# Interface mutations in a minibinder against an Actinomycetes N-acetyltransferase

Target N-acetyltransferase: MSDQTTDTPRGETRIVEDVHARRYELWVGDDRVGFSAYRRESGRVTFTHTVVDPAFEGHGYGSAIARAVVADARERGETIVPRCPFIRSWLEKHPDAASDVDWTDPS

Starting minibinder, 84 residues: SLTEAEIKAIAKREILKYKREVKRLIREIKALKKKTKLDKFSLKQFEQLLSFVNEAQEEVDNMGVGEVEATMGNIGFSLAMWLQ

Structure prediction before any mutation:
Amino acid sequence: MSDQTTDTPRGETRIVEDVHARRYELWVGDDRVGFSAYRRESGRVTFTHTVVDPAFEGHGYGSAIARAVVADARERGETIVPRCPFIRSWLEKHPDAASDVDWTDPS
Amino acid sequence: SLTEAEIKAIAKREILKYKREVKRLIREIKALKKKTKLDKFSLKQFEQLLSFVNEAQEEVDNMGVGEVEATMGNIGFSLAMWLQ
Repeated sequence: MSDQTTDTPRGETRIVEDVHARRYELWVGDDRVGFSAYRRESGRVTFTHTVVDPAFEGHGYGSAIARAVVADARERGETIVPRCPFIRSWLEKHPDAASDVDWTDPS
Repeated sequence: SLTEAEIKAIAKREILKYKREVKRLIREIKALKKKTKLDKFSLKQFEQLLSFVNEAQEEVDNMGVGEVEATMGNIGFSLAMWLQ
């Protein structure tokens, strides 16, 4: 995934968690540009799948999702299990972003 | 209403159907890529979706019913995002 940002979107960006669907959604205005699905257990969050809508590629939205869901897991004091290859790769590139990652469960 | 066992049995059948469909789409994309220039991003995304489907297939029996339903929803949601 190319994460080159030449223009910052002017629409409001929001991360919205749908607990029933067990996913975080990234919204830009009225557009849902991507999501990250998870399973959550006591003290652990497993990120299983991350998608960026192809129409919104190249705007850094994948990294924005990863940053937000990792920050939320850290705030909650959760261990991250990065089964999703996108989140796993992002964490490898940002080693200080999370306080506790279980690397032993690869995708 | 359906029992938990019935829900999981339905999910296993549907997950297998999703797996077959995603594999078929990967083959079609690879065939087109050989003939034309295709975005490697799309192929990577479908290969990641197949990985998610495989994980779901292996874990269904270890999930609670709410997790099974969310997983099926997220597989379907991912496909819908790509097919629109």

The site lay across the target's strands and adjoining loops. Target Arg22, Arg23, Arg39 and Arg83 made one side basic, while target Thr48 to Glu57 formed a strand and loop of mixed polar and nonpolar character. The binder faced this surface with helices 2 and 3.

All structures and effects described here were computed, and none was measured. Each mutant of the binder was made from, and compared with, the working design, meaning the best design up to that point.

## The arginines and the edges of the site

The mutation p.Glu55Asp shortened a helix 2 glutamate that formed salt bridges with target Arg39 and Arg83 and lay against the latter. With p.Glu55Asp, the predicted interaction was essentially undisturbed. Aspartate kept only the bridge to target Arg83, which suggested that glutamate's longer reach added little. The starting sequence remained the working design.

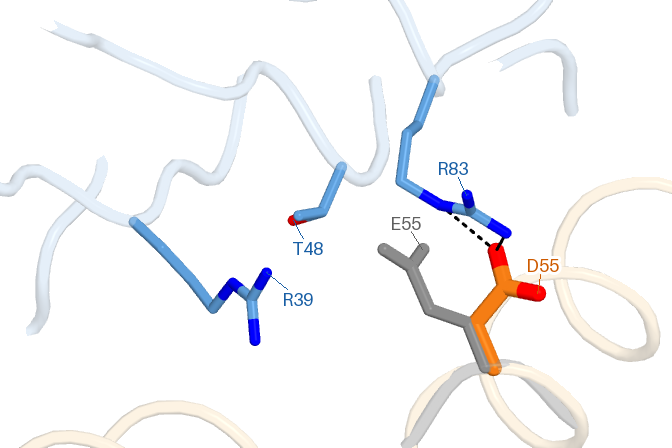
The site of p.Glu55Asp, with the old side chain in gray, the new one in orange and target Arg39, Thr48 and Arg83 in blue. Dashes in these pictures mark polar contacts in a single prediction; the discussion ignores those that don't recur across predictions.

In p.Phe41Leu/p.Leu49Val, two hydrophobic side chains of helix 2 became smaller. Binder Phe41 had rested against target Glu57, and binder Leu49 against target His49. Evaluated against the target, the mutant showed a loss in predicted affinity and was dropped. It could not be placed reliably on the target. Smaller side chains may have left gaps, though neither mutation could be singled out.

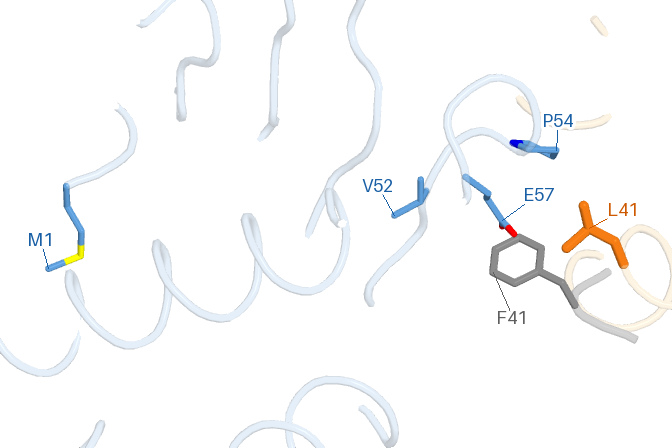
The p.Phe41Leu mutation with target Met1, Val52, Pro54 and Glu57.

The mutant p.Asp39Ala/p.Glu67Arg replaced two binder acids: Asp39, close to the like-charged target Glu57, and Glu67 on helix 3, which leaned on target Arg22. Carrying both mutations, the binder was predicted to bind worse than the working design. No dependable binding mode emerged. An arginine facing a basic surface may have outweighed any relief from removing the binder's Asp39, but the two effects were not separated.

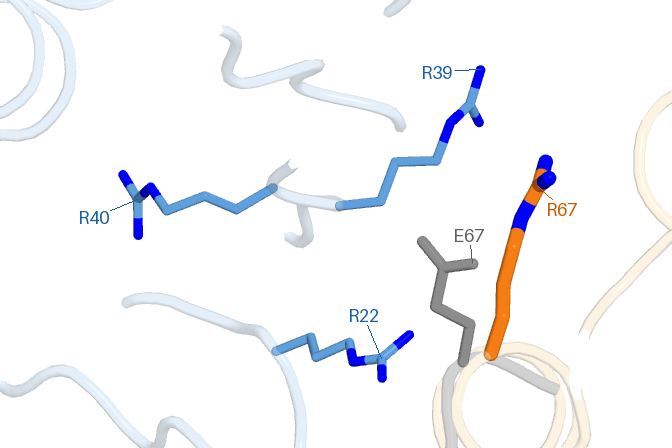
The p.Glu67Arg mutation beside target Arg22, Arg39 and Arg40.

With p.Asn74Asp, an amide on helix 3 became an acid. The asparagine had hydrogen-bonded to the backbone of target Ala21 and to target Arg23, and nestled against target Arg23 and Ala37. The computed expectation was that p.Asn74Asp weakened binding. The mutant's contacts were uncertain. A charged aspartate side chain cannot donate a hydrogen bond, so losing the backbone link plausibly cost more than the nearby arginine could repay.

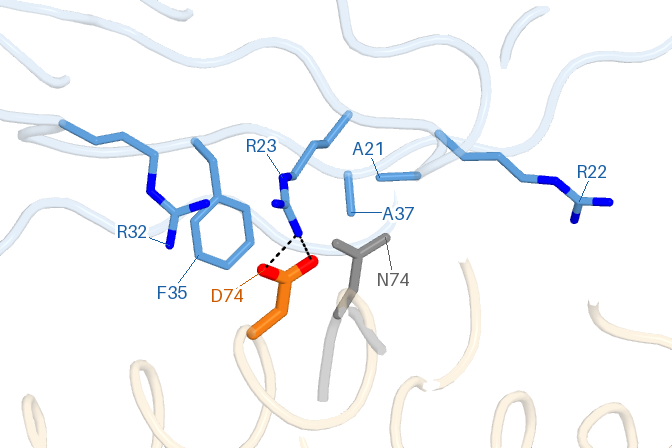
The p.Asn74Asp mutation among target Ala21, Arg22, Arg23, Arg32, Phe35 and Ala37.

One helical turn away, p.Ala70Asp replaced a methyl group tucked against target Ala21 and Arg22. In the prediction, this mutant looked like a worse binder than the working design. Its position on the target was unresolved. The helix probably ran too close to the target here to accommodate a larger, charged group that prefers to stay hydrated.

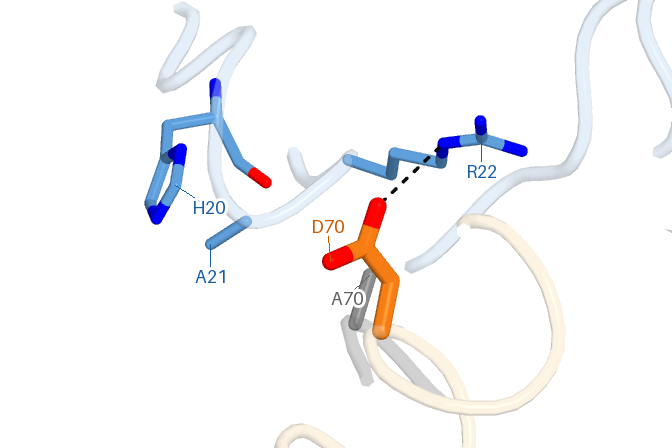
The p.Ala70Asp mutation next to target His20, Ala21 and Arg22.

The mutation p.Ser51Thr added a methyl group to a helix 2 serine that only grazed target Ser107. Given p.Ser51Thr, the binder was expected to bind the target about as before, and serine was retained. The modelled complex was too uncertain to explain the result, although a conservative change at a light contact might well matter little.

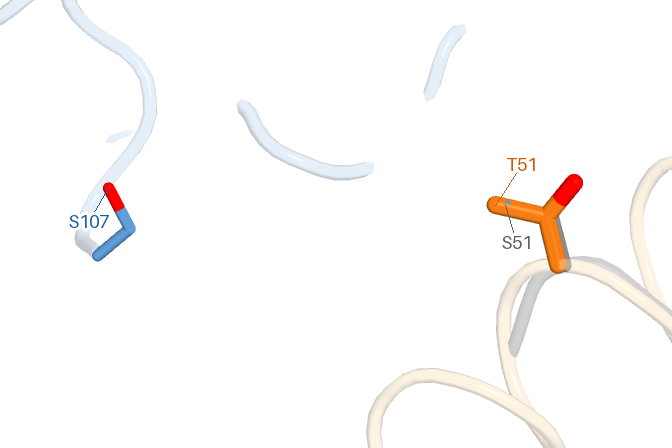
The p.Ser51Thr mutation with target Ser107.

## Around target Arg39 and the binder's connecting loop

The mutant p.Glu55Tyr/p.Gly64Thr changed the helix 2 glutamate that paired with target Arg39 and Arg83, along with a loop glycine that had no consistent target contact. Due to these mutations, the predicted interaction was greatly reinforced, and the mutant became the working design.

Binder Tyr55 hydrogen-bonded to target Arg39 and lay against target Arg39, Thr48 and Arg83, whereas binder Thr64 merely brushed target Arg22. Elsewhere, binder Phe41 gained contact with target Val52 and Pro54, and binder Glu58 formed a salt bridge with target Arg83. Tyrosine can offer arginines both a flat ring and a hydroxyl, which made it a plausible contributor, but neither mutation was tested alone.

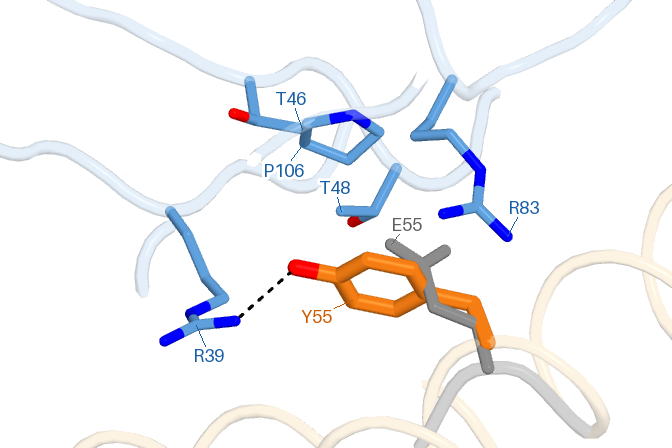
The p.Glu55Tyr mutation among target Arg39, Thr46, Thr48, Arg83 and Pro106.

At the end of helix 2, p.Asn62Tyr put a ring in place of an asparagine that made glancing contact with target Arg39. Set against the target, the mutant showed a large loss in computed affinity. The tyrosine touched that arginine just as lightly, so the contacts did not explain the loss.

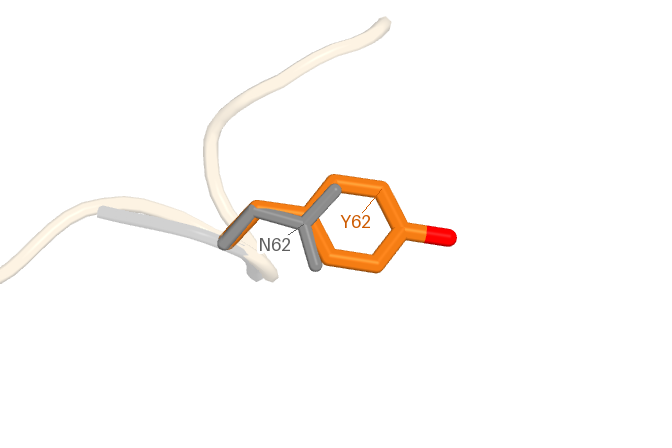
The p.Asn62Tyr mutation, with no target residue near enough to be drawn.

The mutation p.Glu67Gln removed the charge from a glutamate that, in this working design, both leaned on target Arg22 and formed a salt bridge with target Arg39. Carrying p.Glu67Gln, the binder was predicted to bind far worse than the working design. No trustworthy arrangement of the complex was found. Because glutamine is nearly the same size as glutamate, the missing negative charge was the likely cause.

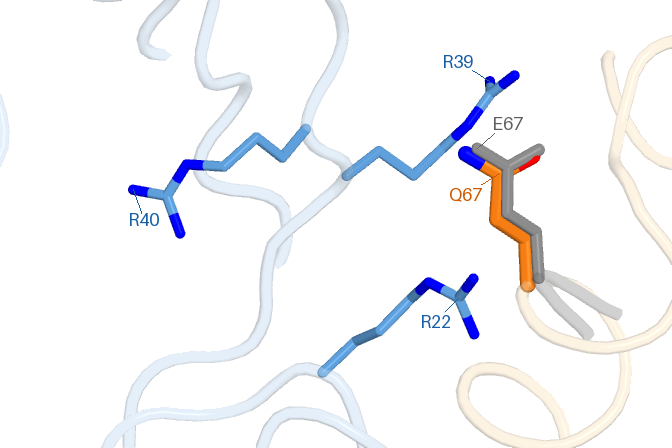
The p.Glu67Gln mutant overlaid on the working design's pose, with target Arg22, Arg39 and Arg40.

## Along the target's Thr48 to Glu57 segment

In p.Gln48Gly, helix 2 lost a side chain that had skimmed target His49, Thr50, Pro85 and Phe86. The prediction was that p.Gln48Gly greatly weakened binding. The binder sat differently on the target, and the glycine made no lasting contact. Since the original contacts were light, glycine's tendency to destabilize helices may have mattered as much as their removal.

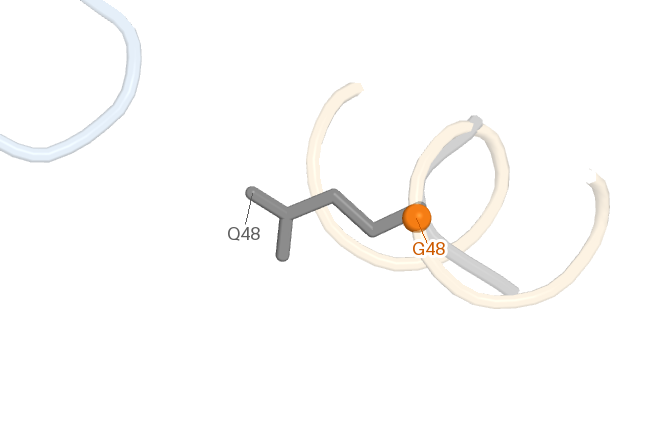
The p.Gln48Gly site, with the earlier binder overlaid on the new pose and no target residue near enough to be drawn.

The mutant p.Phe41Lys/p.Phe52Leu exchanged two aromatic residues of helix 2. Binder Phe41 had covered target Val52, Pro54 and Glu57, and binder Phe52 had covered target Thr48 and His49. As modelled, the mutant looked like a far worse binder than the working design. Its contacts could not be assigned with confidence. Loss of broad ring surfaces was a reasonable explanation, but each mutation's share remained unknown.

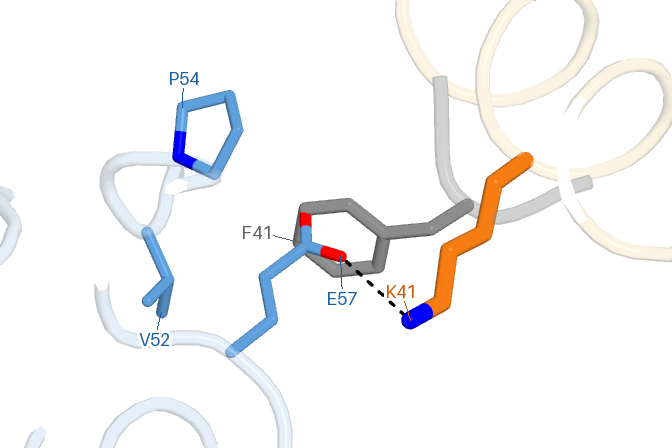
The p.Phe41Lys mutation beside target Val52, Pro54 and Glu57.

Near the end of helix 3, p.Trp82Ile replaced a tryptophan that rested on target Pro54. Given p.Trp82Ile, the binder was expected to bind the target far worse. No clear placement was obtained. Aromatic rings stack well on proline, and this working design may have depended on the tryptophan to hold that target loop.

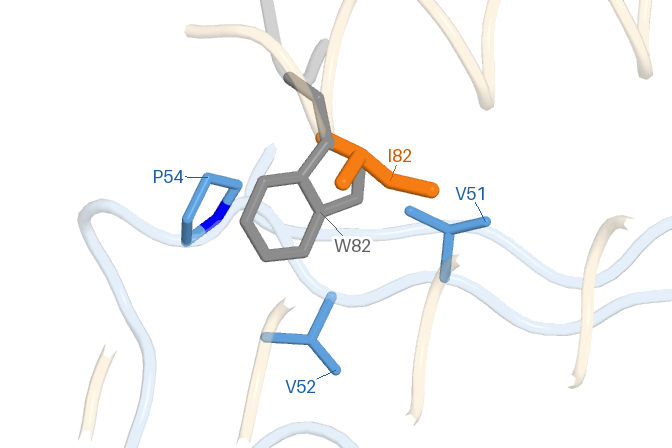
The p.Trp82Ile mutant overlaid on the working design's pose, with target Val51, Val52 and Pro54.

The mutation p.Leu38Tyr altered a helix 2 leucine that only just reached target Pro54. Due to p.Leu38Tyr, the modelled interaction was strongly reinforced, and the mutation joined the working design. The tyrosine settled against target Pro54, probably because its longer, flatter side chain could cover a ring that leucine had only grazed.

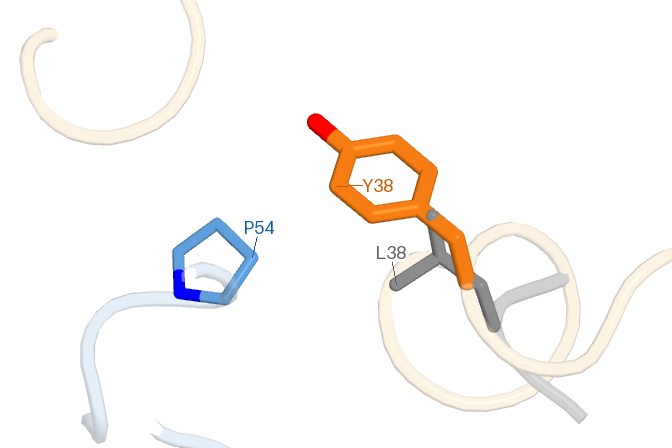
The p.Leu38Tyr mutation next to target Pro54.

## The basic patch and the face around target Phe35 and Val51

With p.Glu67Lys, the charge was reversed on the helix 3 residue that lay against target Arg22 and Arg39 and formed a salt bridge with the latter. Assessed against the target, the mutant showed a large loss in predicted affinity. Its binding mode was uncertain. Lysine presumably traded attraction for repulsion, in keeping with the earlier glutamine and arginine mutants at this position.

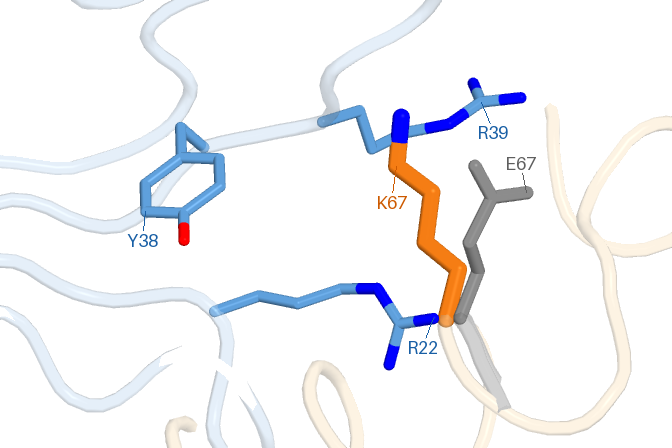
The p.Glu67Lys mutant overlaid on the working design's pose, with target Arg22, Tyr38 and Arg39.

The mutation p.Phe77Asp put a small acid in place of a helix 3 ring that contacted target Arg23, Arg32 and Phe35. Carrying p.Phe77Asp, the binder was predicted to bind better than the working design, which it replaced.

The aspartate formed a salt bridge with target Arg23 and still touched target Phe35. Binder Ser78 gained contact with target Val51, while binder Glu67 lost its packing against target Arg39 but kept the salt bridge. Charge pairing apparently suited this spot better than aromatic bulk. Aspartate had fared poorly at binder positions 70 and 74, so a nearby arginine alone did not seem sufficient.

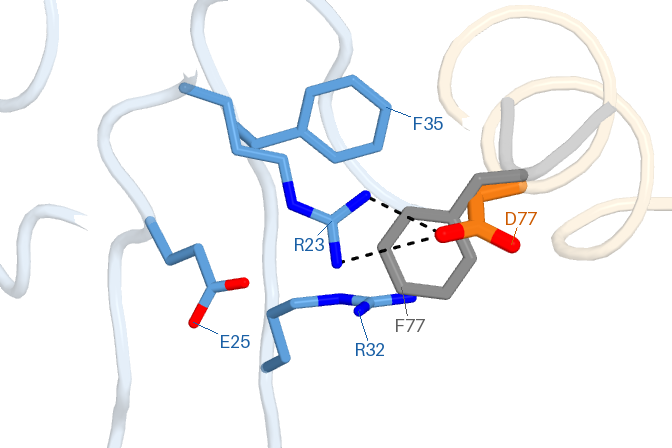
The p.Phe77Asp mutation among target Arg23, Glu25, Arg32 and Phe35.

The mutation p.Trp82Ile was then made in this working design, where the tryptophan lay against target Val51 and Pro54. The computed expectation was that it left binding about unchanged, and tryptophan was retained.

Isoleucine kept only the contact with target Val51. Binder Gln45 gained packing against target Val52, binder Glu67 regained it against target Arg39, and binder Met81 shifted from target Phe35 to Val33. Binder Tyr38 now also covered target Pro54 and may have made the tryptophan dispensable, although p.Phe77Asp had likewise been added since the earlier test.

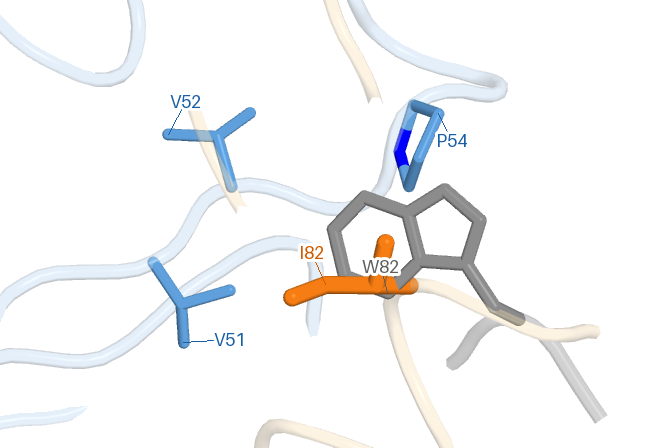
The p.Trp82Ile mutation beside target Val51, Val52 and Pro54.

In p.Leu49Phe, a larger ring replaced the helix 2 leucine that sat against target His49. In the prediction, the mutant looked like a worse binder than the working design. Phenylalanine hardly met the histidine. Binder Tyr55 and Met63 lost their packing against target Arg39, as did binder Ser78 against target Val51. Binder Gln48, Glu67 and Met81 gained packing against target Pro85, Arg39 and Gly34, respectively. The ring seemed to fit poorly and to shift the wider interface.

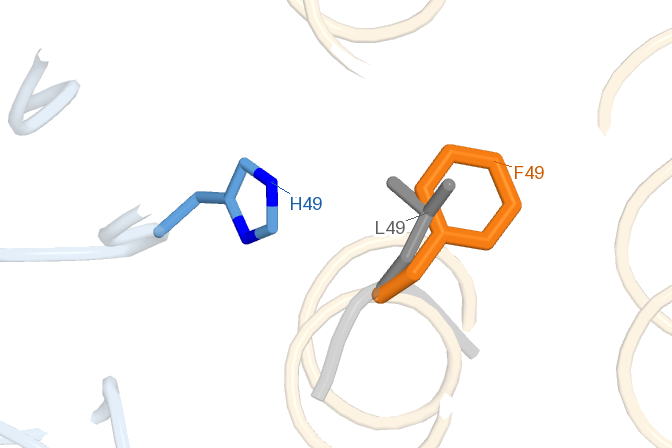
The p.Leu49Phe mutation next to target His49.

The mutant p.Gln45Leu/p.Met81Arg changed both interface helices. Binder Gln45 had touched target Val51 and hydrogen-bonded to the backbone of target Val52, while binder Met81 had lain across target Phe35, Val51 and Asp53. Given these mutations, the binder was expected to bind the target far worse. No reliable complex emerged. Leucine's side chain cannot make that hydrogen bond, and arginine would bring charge to a largely nonpolar patch, so either or both could have been responsible.

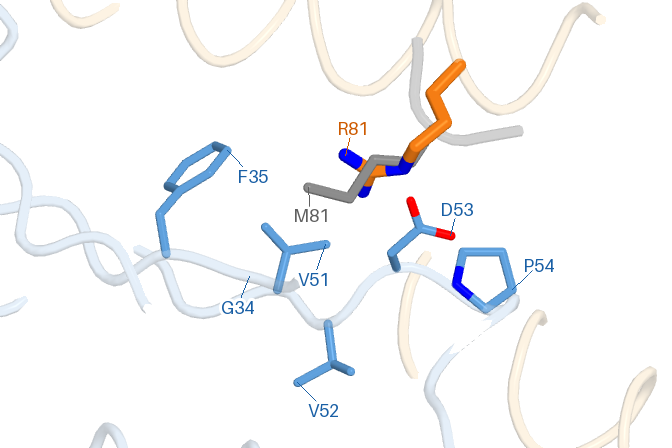
The p.Met81Arg site, with the mutant overlaid on the working design's pose, among target Gly34, Phe35, Val51, Val52, Asp53 and Pro54.

## The whole interface

The best design overall carried p.Leu38Tyr/p.Glu55Tyr/p.Gly64Thr/p.Phe77Asp. It was predicted to bind far better than the starting design, and its interface was modelled with confidence.

Final sequence: SLTEAEIKAIAKREILKYKREVKRLIREIKALKKKTKYDKFSLKQFEQLLSFVNYAQEEVDNMTVGEVEATMGNIGDSLAMWLQ

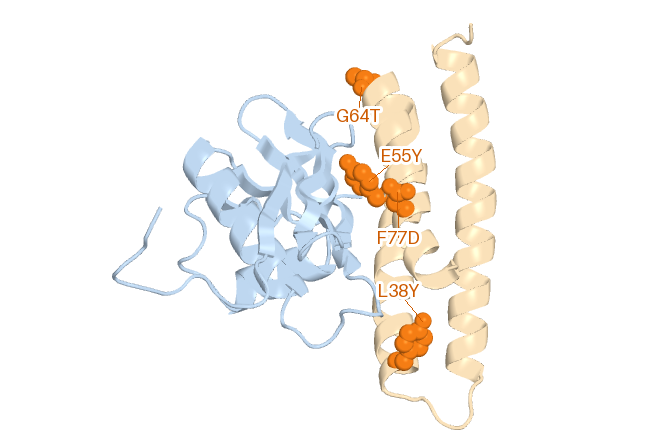
The whole final complex, with the target in pale blue, the binder in pale orange and the side chains that differ from the start as orange spheres.

On the target's basic side, the predictions favored well-placed acids: binder Glu67 opposite target Arg39, and binder Asp77 opposite target Arg23. Between them, they preferred the small Ala70 and the hydrogen-bonding amide of Asn74 to aspartate. They also favored binder Tyr55 against target Arg39 and Arg83, though only its combination with binder Thr64 was tested.

Around target Pro54, the predictions favored aromatic cover from binder Tyr38, Phe41 and Trp82, with the tryptophan replaceable by isoleucine in the final design. Against target His49, they preferred binder Leu49 to phenylalanine. Binder Phe52 and Met81 supplied nonpolar packing and binder Gln45 a hydrogen bond to the target backbone, although these three, like Phe41, were changed only in double mutants.

The predictions argued against neutralizing or reversing the charge at binder position 67, and against aspartate at 70 or 74, glycine at 48 and tyrosine at 62.